# Reading a nanobody interface on an actinomycete response regulator

The most distinctive residue of this site is the arginine that ends the target chain, which in the starting model lay against a tyrosine and a tryptophan of the nanobody framework. The target is a response regulator transcription factor from Actinomycetes, possibly just one domain of it. All structures and binding effects here were computed, and none was measured in an experiment.

Target sequence: MRLLEHVHDRRTRDDAAADRLSGQEAKVVTRVARGWTNNEVAADLNLSLSTVKTHLGRIQDKLSLRNRVEIAAWAWEHGIVR

Starting nanobody (VHH): QVQLVESGGGLVRTGGSLRLSCAASGSISSIFLWKWYRQAPGLQREWIATILNGEFPVYASSVEGRFTGSRENEETVYLYLNNLEPEDTAVYYCEVRMRGTSDTYWGQGTQVTVSS

A model of the two together, with the target as the first chain:
Amino acid sequence: MRLLEHVHDRRTRDDAAADRLSGQEAKVVTRVARGWTNNEVAADLNLSLSTVKTHLGRIQDKLSLRNRVEIAAWAWEHGIVR
Amino acid sequence: QVQLVESGGGLVRTGGSLRLSCAASGSISSIFLWKWYRQAPGLQREWIATILNGEFPVYASSVEGRFTGSRENEETVYLYLNNLEPEDTAVYYCEVRMRGTSDTYWGQGTQVTVSS
Repeated sequence: MRLLEHVHDRRTRDDAAADRLSGQEAKVVTRVARGWTNNEVAADLNLSLSTVKTHLGRIQDKLSLRNRVEIAAWAWEHGIVR
Repeated sequence: QVQLVESGGGLVRTGGSLRLSCAASGSISSIFLWKWYRQAPGLQREWIATILNGEFPVYASSVEGRFTGSRENEETVYLYLNNLEPEDTAVYYCEVRMRGTSDTYWGQGTQVTVSS
């Protein structure tokens, strides 16, 4: 069925994309899911603000997400932080 | 399709350490996420760690810095509990989520008791 195939394919793509997250990117995802700002993430992880922004861009590219709200929603939907 | 067995719990004094393990059998190659939870008496289960794609744990803030998760092989993950406090007393559970679905499986838990 096309609908079932679409849902299965999306989850499979999401899981495969998540496999490519680095350890630092996973830490950034977790903080974003908590609702933290880029400055709070940078301070907590001892990173520069520009490095946090670079990680966010890579996460968005890898997961095909448009913004930090979608990153947070993705993390909760997939059980990364719960 | 997956069975999980937690072990390594026990009684330990404040400041002590334990290593918990979660051993999986069955369709283990289909596991996407490994997670650790705990449940103290009278409380809801609390998420404490996720081992993403088998390599990089992420932690709840309540345990970060004290607990370390790792994947030893395709069928076993560990949770190292350090600097234990009485508030860490709980049954510790392992959960897995299967790749490509929302299907999850749980173990029966292992008791950790931290005495004063």

Residues are numbered sequentially along each chain, without an antibody numbering scheme. Each trial was built on the best design so far and compared with it.

## 1. F56P/R99T

The binder's F56, in CDR2, rested on target S22 and G23, while R99, in CDR3, formed a salt bridge with target D19. With F56P/R99T, computed binding went down sharply, and the starting design was kept.

The variant had no reliable pose. Threonine cannot supply the charge that paired with D19, and proline restricts the backbone, so either substitution could have been responsible.

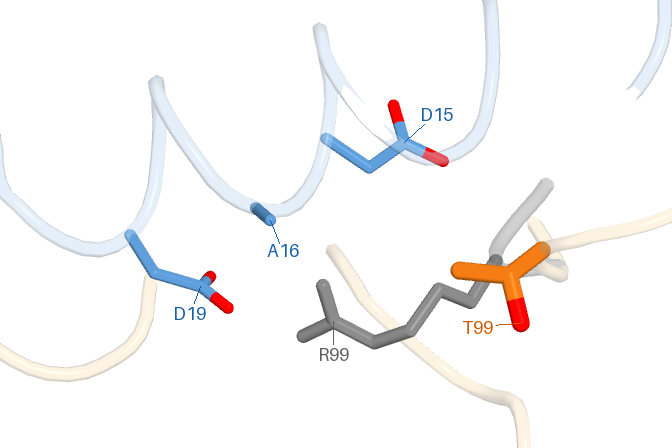
R99T overlaid on the starting pose near target D15, A16 and D19, with the old side chain gray, the new one orange and target residues blue. Throughout, dashed lines are the polar contacts of just the one model drawn; the text follows the consensus of the predictions, so the two can differ.

## 2. F32G

F32, in the binder's CDR1, lay against D15 and A18 on a target helix. Replacing it with glycine made the nanobody much less likely to bind, by the model.

No trustworthy placement emerged. Glycine removes the whole side chain and loosens the backbone, so the loop probably lost a surface that seated it on the helix.

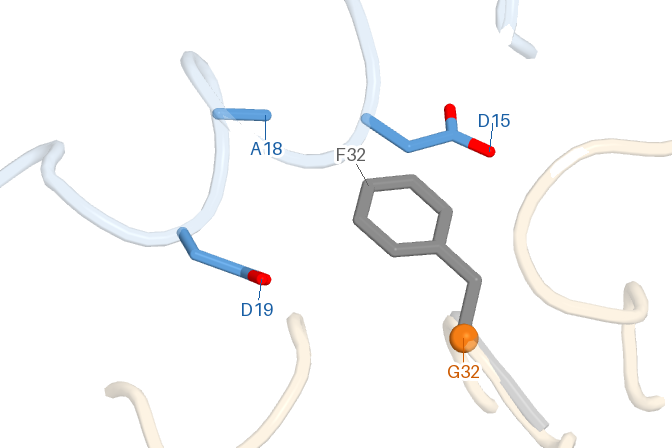
F32G overlaid on the starting pose, beside target D15, A18 and D19.

## 3. F56Q/S102Q

This trial put glutamine at binder F56, which covered target S22 and G23, and at CDR3 residue S102, which hydrogen-bonded to target R11. The pair was expected to reduce affinity greatly.

The model could not settle on a complex. Glutamine can form hydrogen bonds, but its longer reach may not reproduce serine's geometry. That effect cannot be separated from the change at 56.

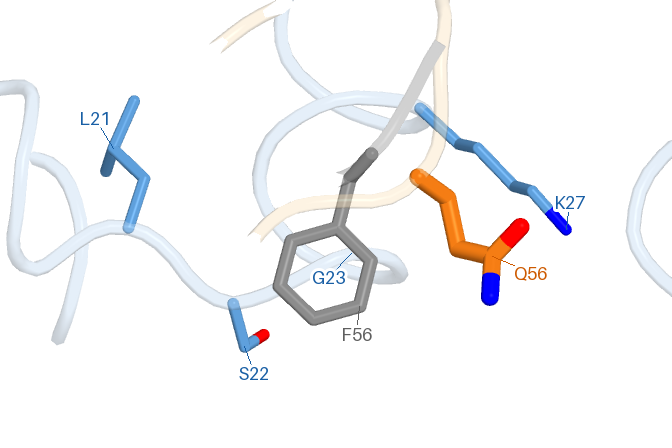
F56Q on the starting pose, with target L21, S22, G23 and K27.

## 4. T101W

The binder's T101, in CDR3, only grazed target R11. Computed binding fell steeply when it became tryptophan.

The resulting pose was uncertain, and losing so faint a contact does not explain the drop. The large indole may have crowded the interface or changed the loop's shape.

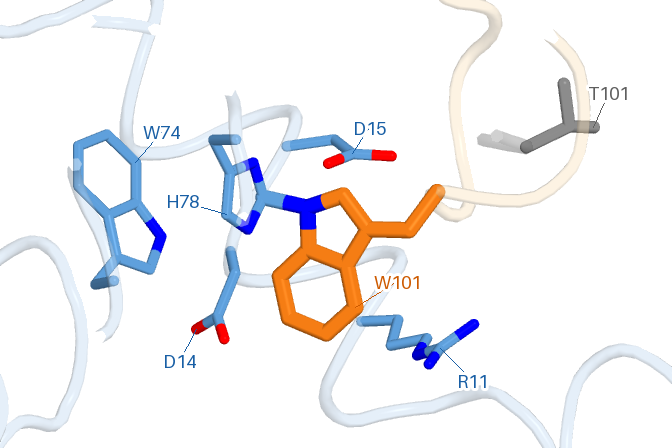
T101W with target R11, D14, D15, W74 and H78.

## 5. T50G/Y59L

Both substitutions were in CDR2. Binder T50 hydrogen-bonded to the backbone of target I80, and Y59 used its own backbone to bond with target R34. By the model, T50G/Y59L was far less likely to bind.

There was no dependable pose to inspect. Glycine lacks threonine's hydroxyl, whereas leucine could in principle keep a backbone bond. This made position 50 the more obvious suspect, though the pair alone could not establish it.

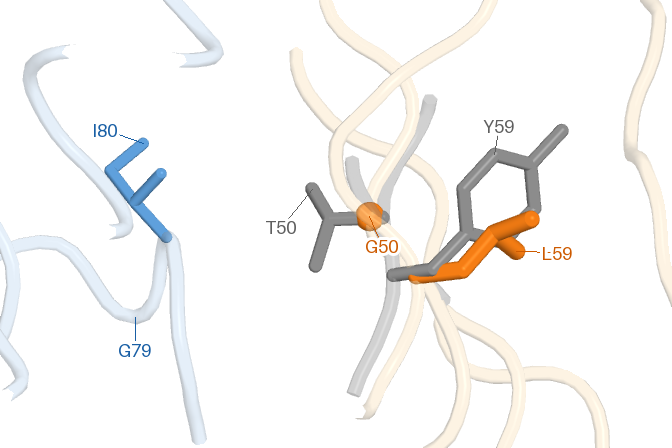
Y59L and T50G on the starting pose, with target G79 and I80.

## 6. T50G

Here T50G was made alone, removing the binder side chain that bonded to the backbone of target I80. Again, computed binding dropped a long way.

The complex could not be placed with confidence. T50G was therefore enough for a large predicted loss, although that did not show Y59L to be harmless. The threonine probably helps hold the target's tail in position, and glycine may also weaken the binder's own strand.

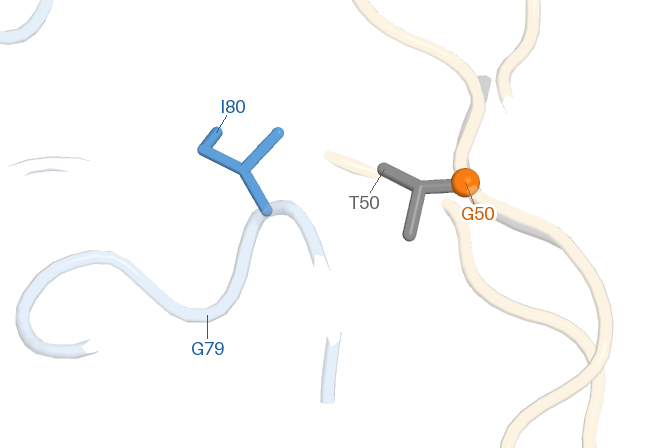
T50G on the starting pose, next to target G79 and I80.

## 7. F32L/V58T

Binder F32 leaned on target D15 and A18, and V58, in CDR2, touched target A26. F32L/V58T was expected to reduce affinity substantially.

No convincing arrangement was found. Leucine stays hydrophobic but gives up the flat ring, and threonine keeps valine's shape but puts a hydroxyl near alanine's methyl group. Both could plausibly have cost something.

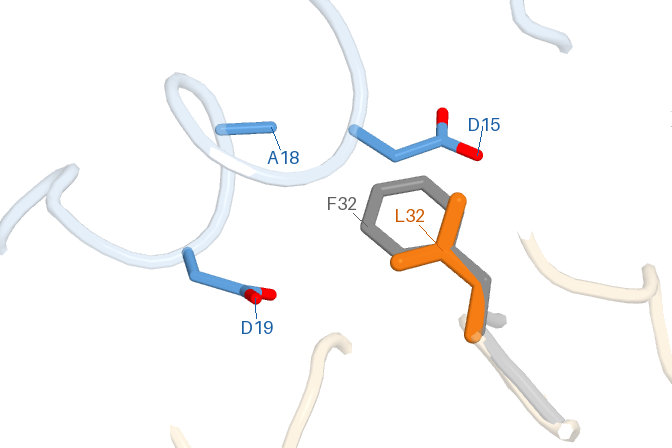
F32L overlaid on the starting pose by target D15, A18 and D19.

## 8. F32I

Isoleucine alone replaced binder F32, the ring over target D15 and A18. The model rated this variant much less likely to bind.

Its docking was unresolved. Hydrophobicity by itself was apparently insufficient here, perhaps because a shorter, beta-branched side chain cannot cover the helix as phenylalanine does.

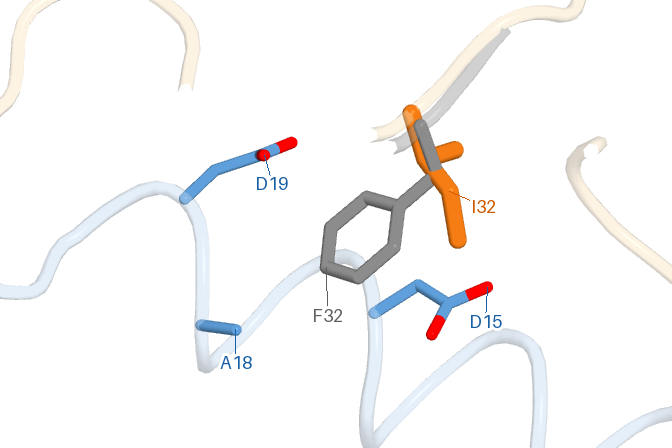
F32I on the starting pose, facing target D15, A18 and D19.

## 9. G100F

The backbone of binder G100, in CDR3, hydrogen-bonded to target D15. Phenylalanine at this position brought a large fall in computed binding.

The prediction gave no firm pose. Glycine lets a backbone approach closely and adopt angles that other residues resist, so adding a side chain may have blocked the approach to D15 or strained the loop.

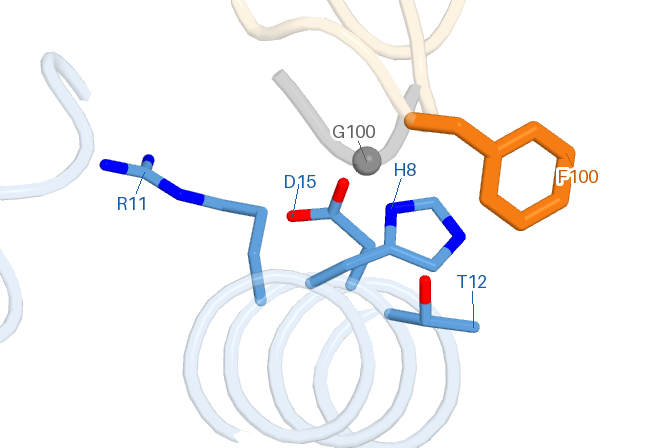
G100F on the starting pose, near target H8, R11, T12 and D15.

## 10. V58T/S102R

Binder V58 sat against target A26, and S102 hydrogen-bonded to target R11. Together, V58T/S102R was expected to reduce affinity by a wide margin.

The binding geometry remained uncertain. An arginine at 102 could repel R11, and a hydroxyl at 58 could be poorly suited to its nonpolar neighbor. V58T had now appeared in two unfavorable pairs without being tested alone.

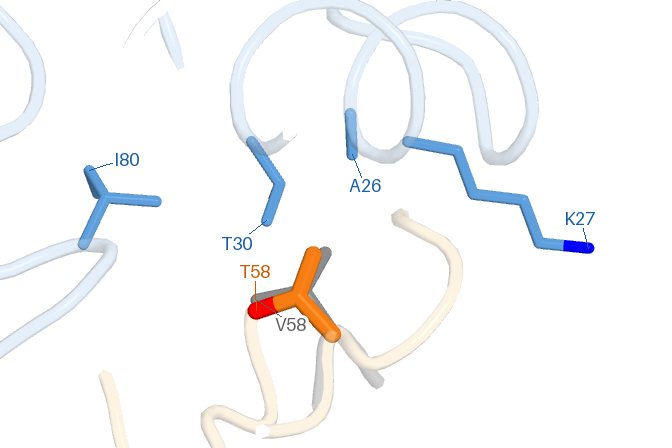
V58T on the starting pose, with target A26, K27, T30 and I80.

## 11. F56I/Y59S

This CDR2 pair changed F56, which lay over target S22 and G23, and Y59, whose backbone bonded to target R34. Computed binding went down, though less severely than in the preceding trials.

The pose was still unreliable. Branched isoleucine might fit awkwardly against the target, or serine might support the binder's backbone less well than tyrosine, but contacts could not decide between these ideas.

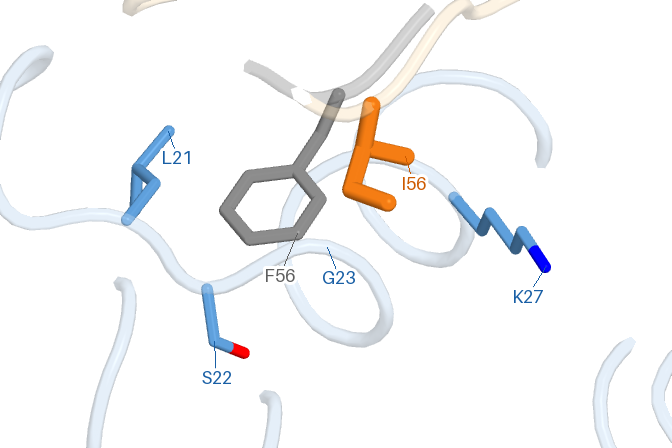
F56I overlaid on the starting pose at target L21, S22, G23 and K27.

## 12. Y59D

Y59D placed a negative charge on the binder residue whose backbone bonded to target R34. It left the nanobody far less likely to bind, by the model.

No credible complex formed, despite the positive R31 and R34 on this part of the target. A nearby opposite charge does not guarantee a salt bridge. The tyrosine ring may instead have helped hold the local backbone in place.

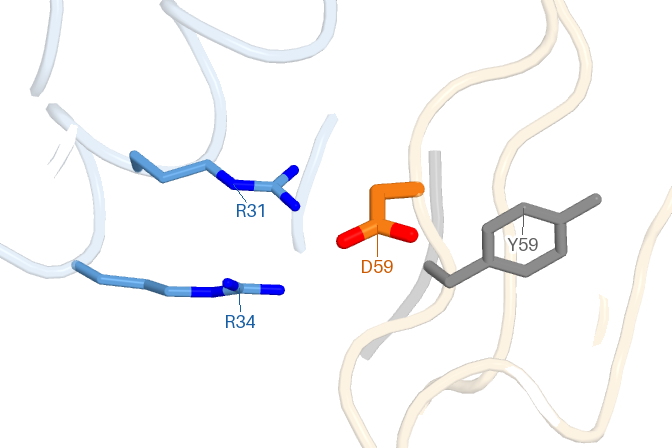
Y59D on the starting pose, with target R31 and R34.

## 13. F32L/F56Q

Two binder rings were replaced together: F32, on target D15 and A18, and F56, on target S22 and G23. The combination was expected to reduce affinity heavily.

The model offered no secure pose. Both substitutions had appeared in earlier unfavorable pairs, and combining them did not reveal their separate costs. The single substitutions at 32 made that position a reasonable suspect.

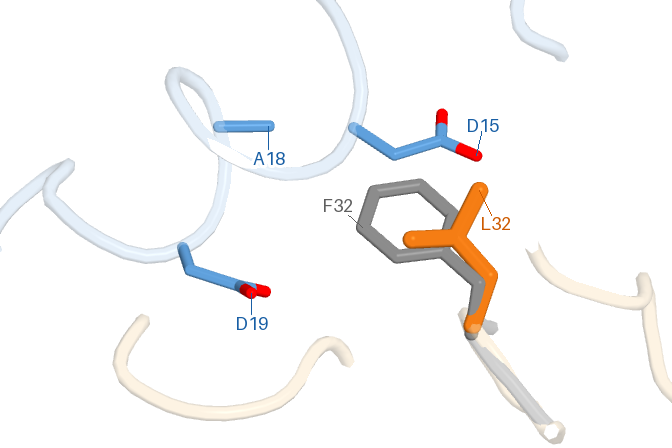
F32L on the starting pose, alongside target D15, A18 and D19.

## 14. G100N

Asparagine replaced binder G100, whose backbone bonded to target D15. Computed binding decreased, although less than with G100F.

Placement was again doubtful. Asparagine is smaller than phenylalanine and tolerates some glycine-like backbone angles, which may account for the milder loss. Both results suggested little room for a side chain.

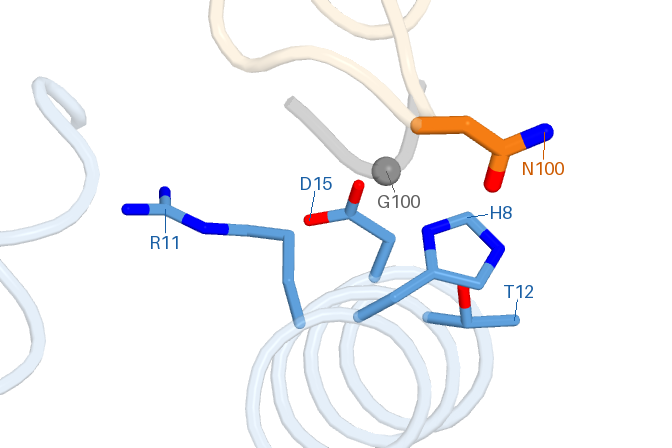
G100N overlaid on the starting pose by target H8, R11, T12 and D15.

## 15. F32Y

F32Y added a single hydroxyl to the binder ring that contacted target D15 and A18. By the model, the variant was much less likely to bind, and the starting sequence remained the best design so far.

The pose was too uncertain to show why. The hydroxyl may have lacked space or a hydrogen-bond partner. With the glycine and isoleucine results, this pointed to a close fit for phenylalanine itself.

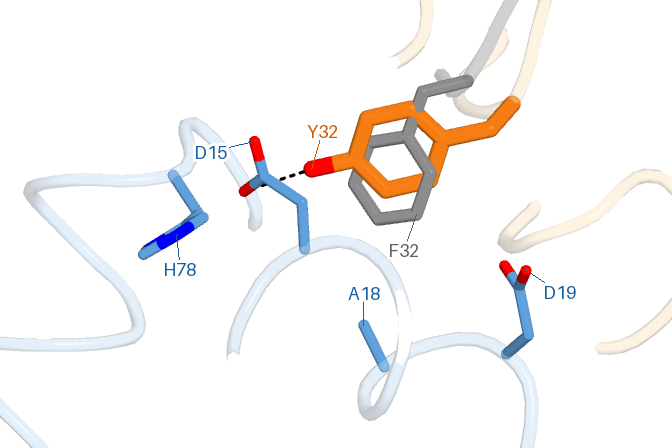
F32Y with target D15, A18, D19 and H78.

## 16. F56A/P57F

Binder F56 rested on target S22 and G23, while its CDR2 neighbor P57 made no lasting contact with the target. F56A/P57F was expected to enhance affinity, and it became the best design so far.

A56 only brushed target S22, G23 and A26, and F57 had no consistent target contact either, so new contacts did not explain the gain. A smaller residue at 56 or the removal of proline may have let CDR2 settle differently. Neither substitution can be credited alone, but the ring at 56 was evidently dispensable in this combination.

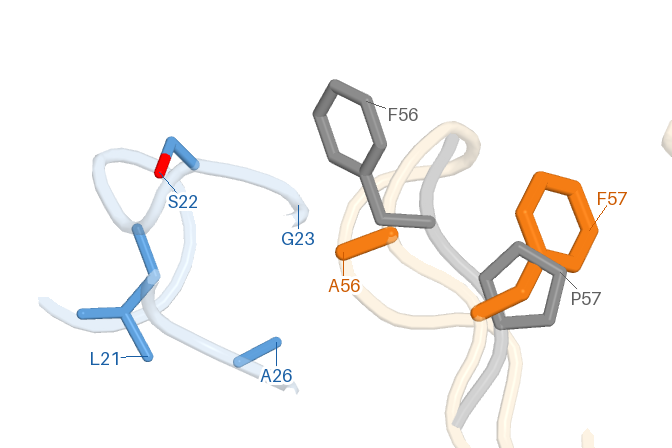
F56A and P57F with target L21, S22, G23 and A26.

## 17. V58F

In the design carrying F56A/P57F, binder V58 touched target A26 and I80. With V58F added, computed binding went up strongly, and the substitution was kept.

F58 retained both contacts and also reached target V29. The larger ring probably filled the nonpolar patch between the helix and the tail more completely. Elsewhere, binder L52 gained contact with target A18, E55 with S22, and A56 with L21, while binder L33 lost its contact with I80. This suggested that CDR2 had reseated as a whole.

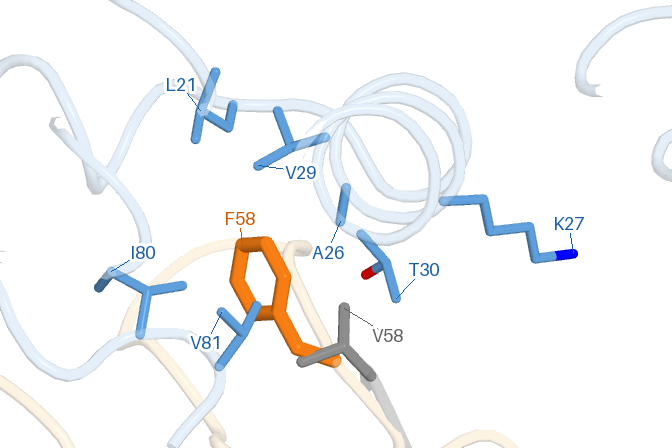
V58F among target L21, A26, K27, V29, T30, I80 and V81.

## What this target wants from a binder

The best design overall was F56A/P57F/V58F. It had a confidently modelled interface and was predicted to bind far better than the start.

Final sequence: QVQLVESGGGLVRTGGSLRLSCAASGSISSIFLWKWYRQAPGLQREWIATILNGEAFFYASSVEGRFTGSRENEETVYLYLNNLEPEDTAVYYCEVRMRGTSDTYWGQGTQVTVSS

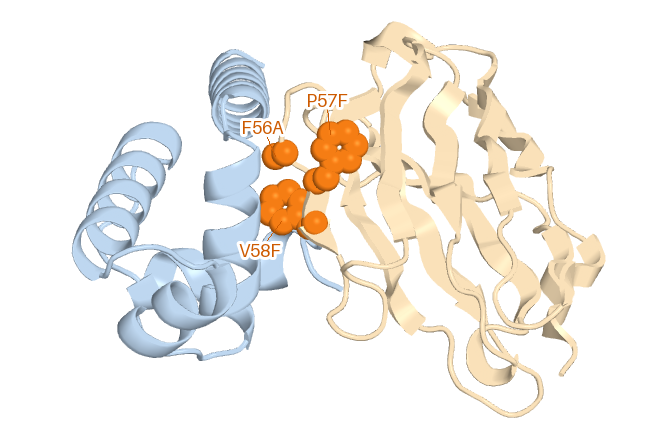
The final complex, with the target pale blue, the binder pale orange and the side chains that differ from the start as orange spheres.

The predictions favor a large hydrophobic ring at binder position 58, covering target A26, V29 and I80. That was tested only alongside A56 and F57, so the three are best kept together. They also favor phenylalanine at 32 against target D15 and A18, threonine at 50 for the backbone of target I80, and glycine at 100 beside target D15.

In the final model, the target's tail was held by binder K35, bonded to the backbone of G79 and R82, by Y37 on R82, and by W47 on V81 and R82. Binder R97 bonded to the backbone of target H78. Salt bridges joined binder E64 to target R31 and binder R99 to target D19. None of these binder residues was changed alone, so the case for keeping their aromatic, donor and charged side chains rests on modelled contacts.

The predictions argue against glycine, isoleucine or tyrosine at 32, glycine at 50, aspartate at 59, an added side chain at 100 and tryptophan at 101. They favor leaving CDR1 and CDR3 as they were and fitting CDR2 closely to the target's nonpolar patch.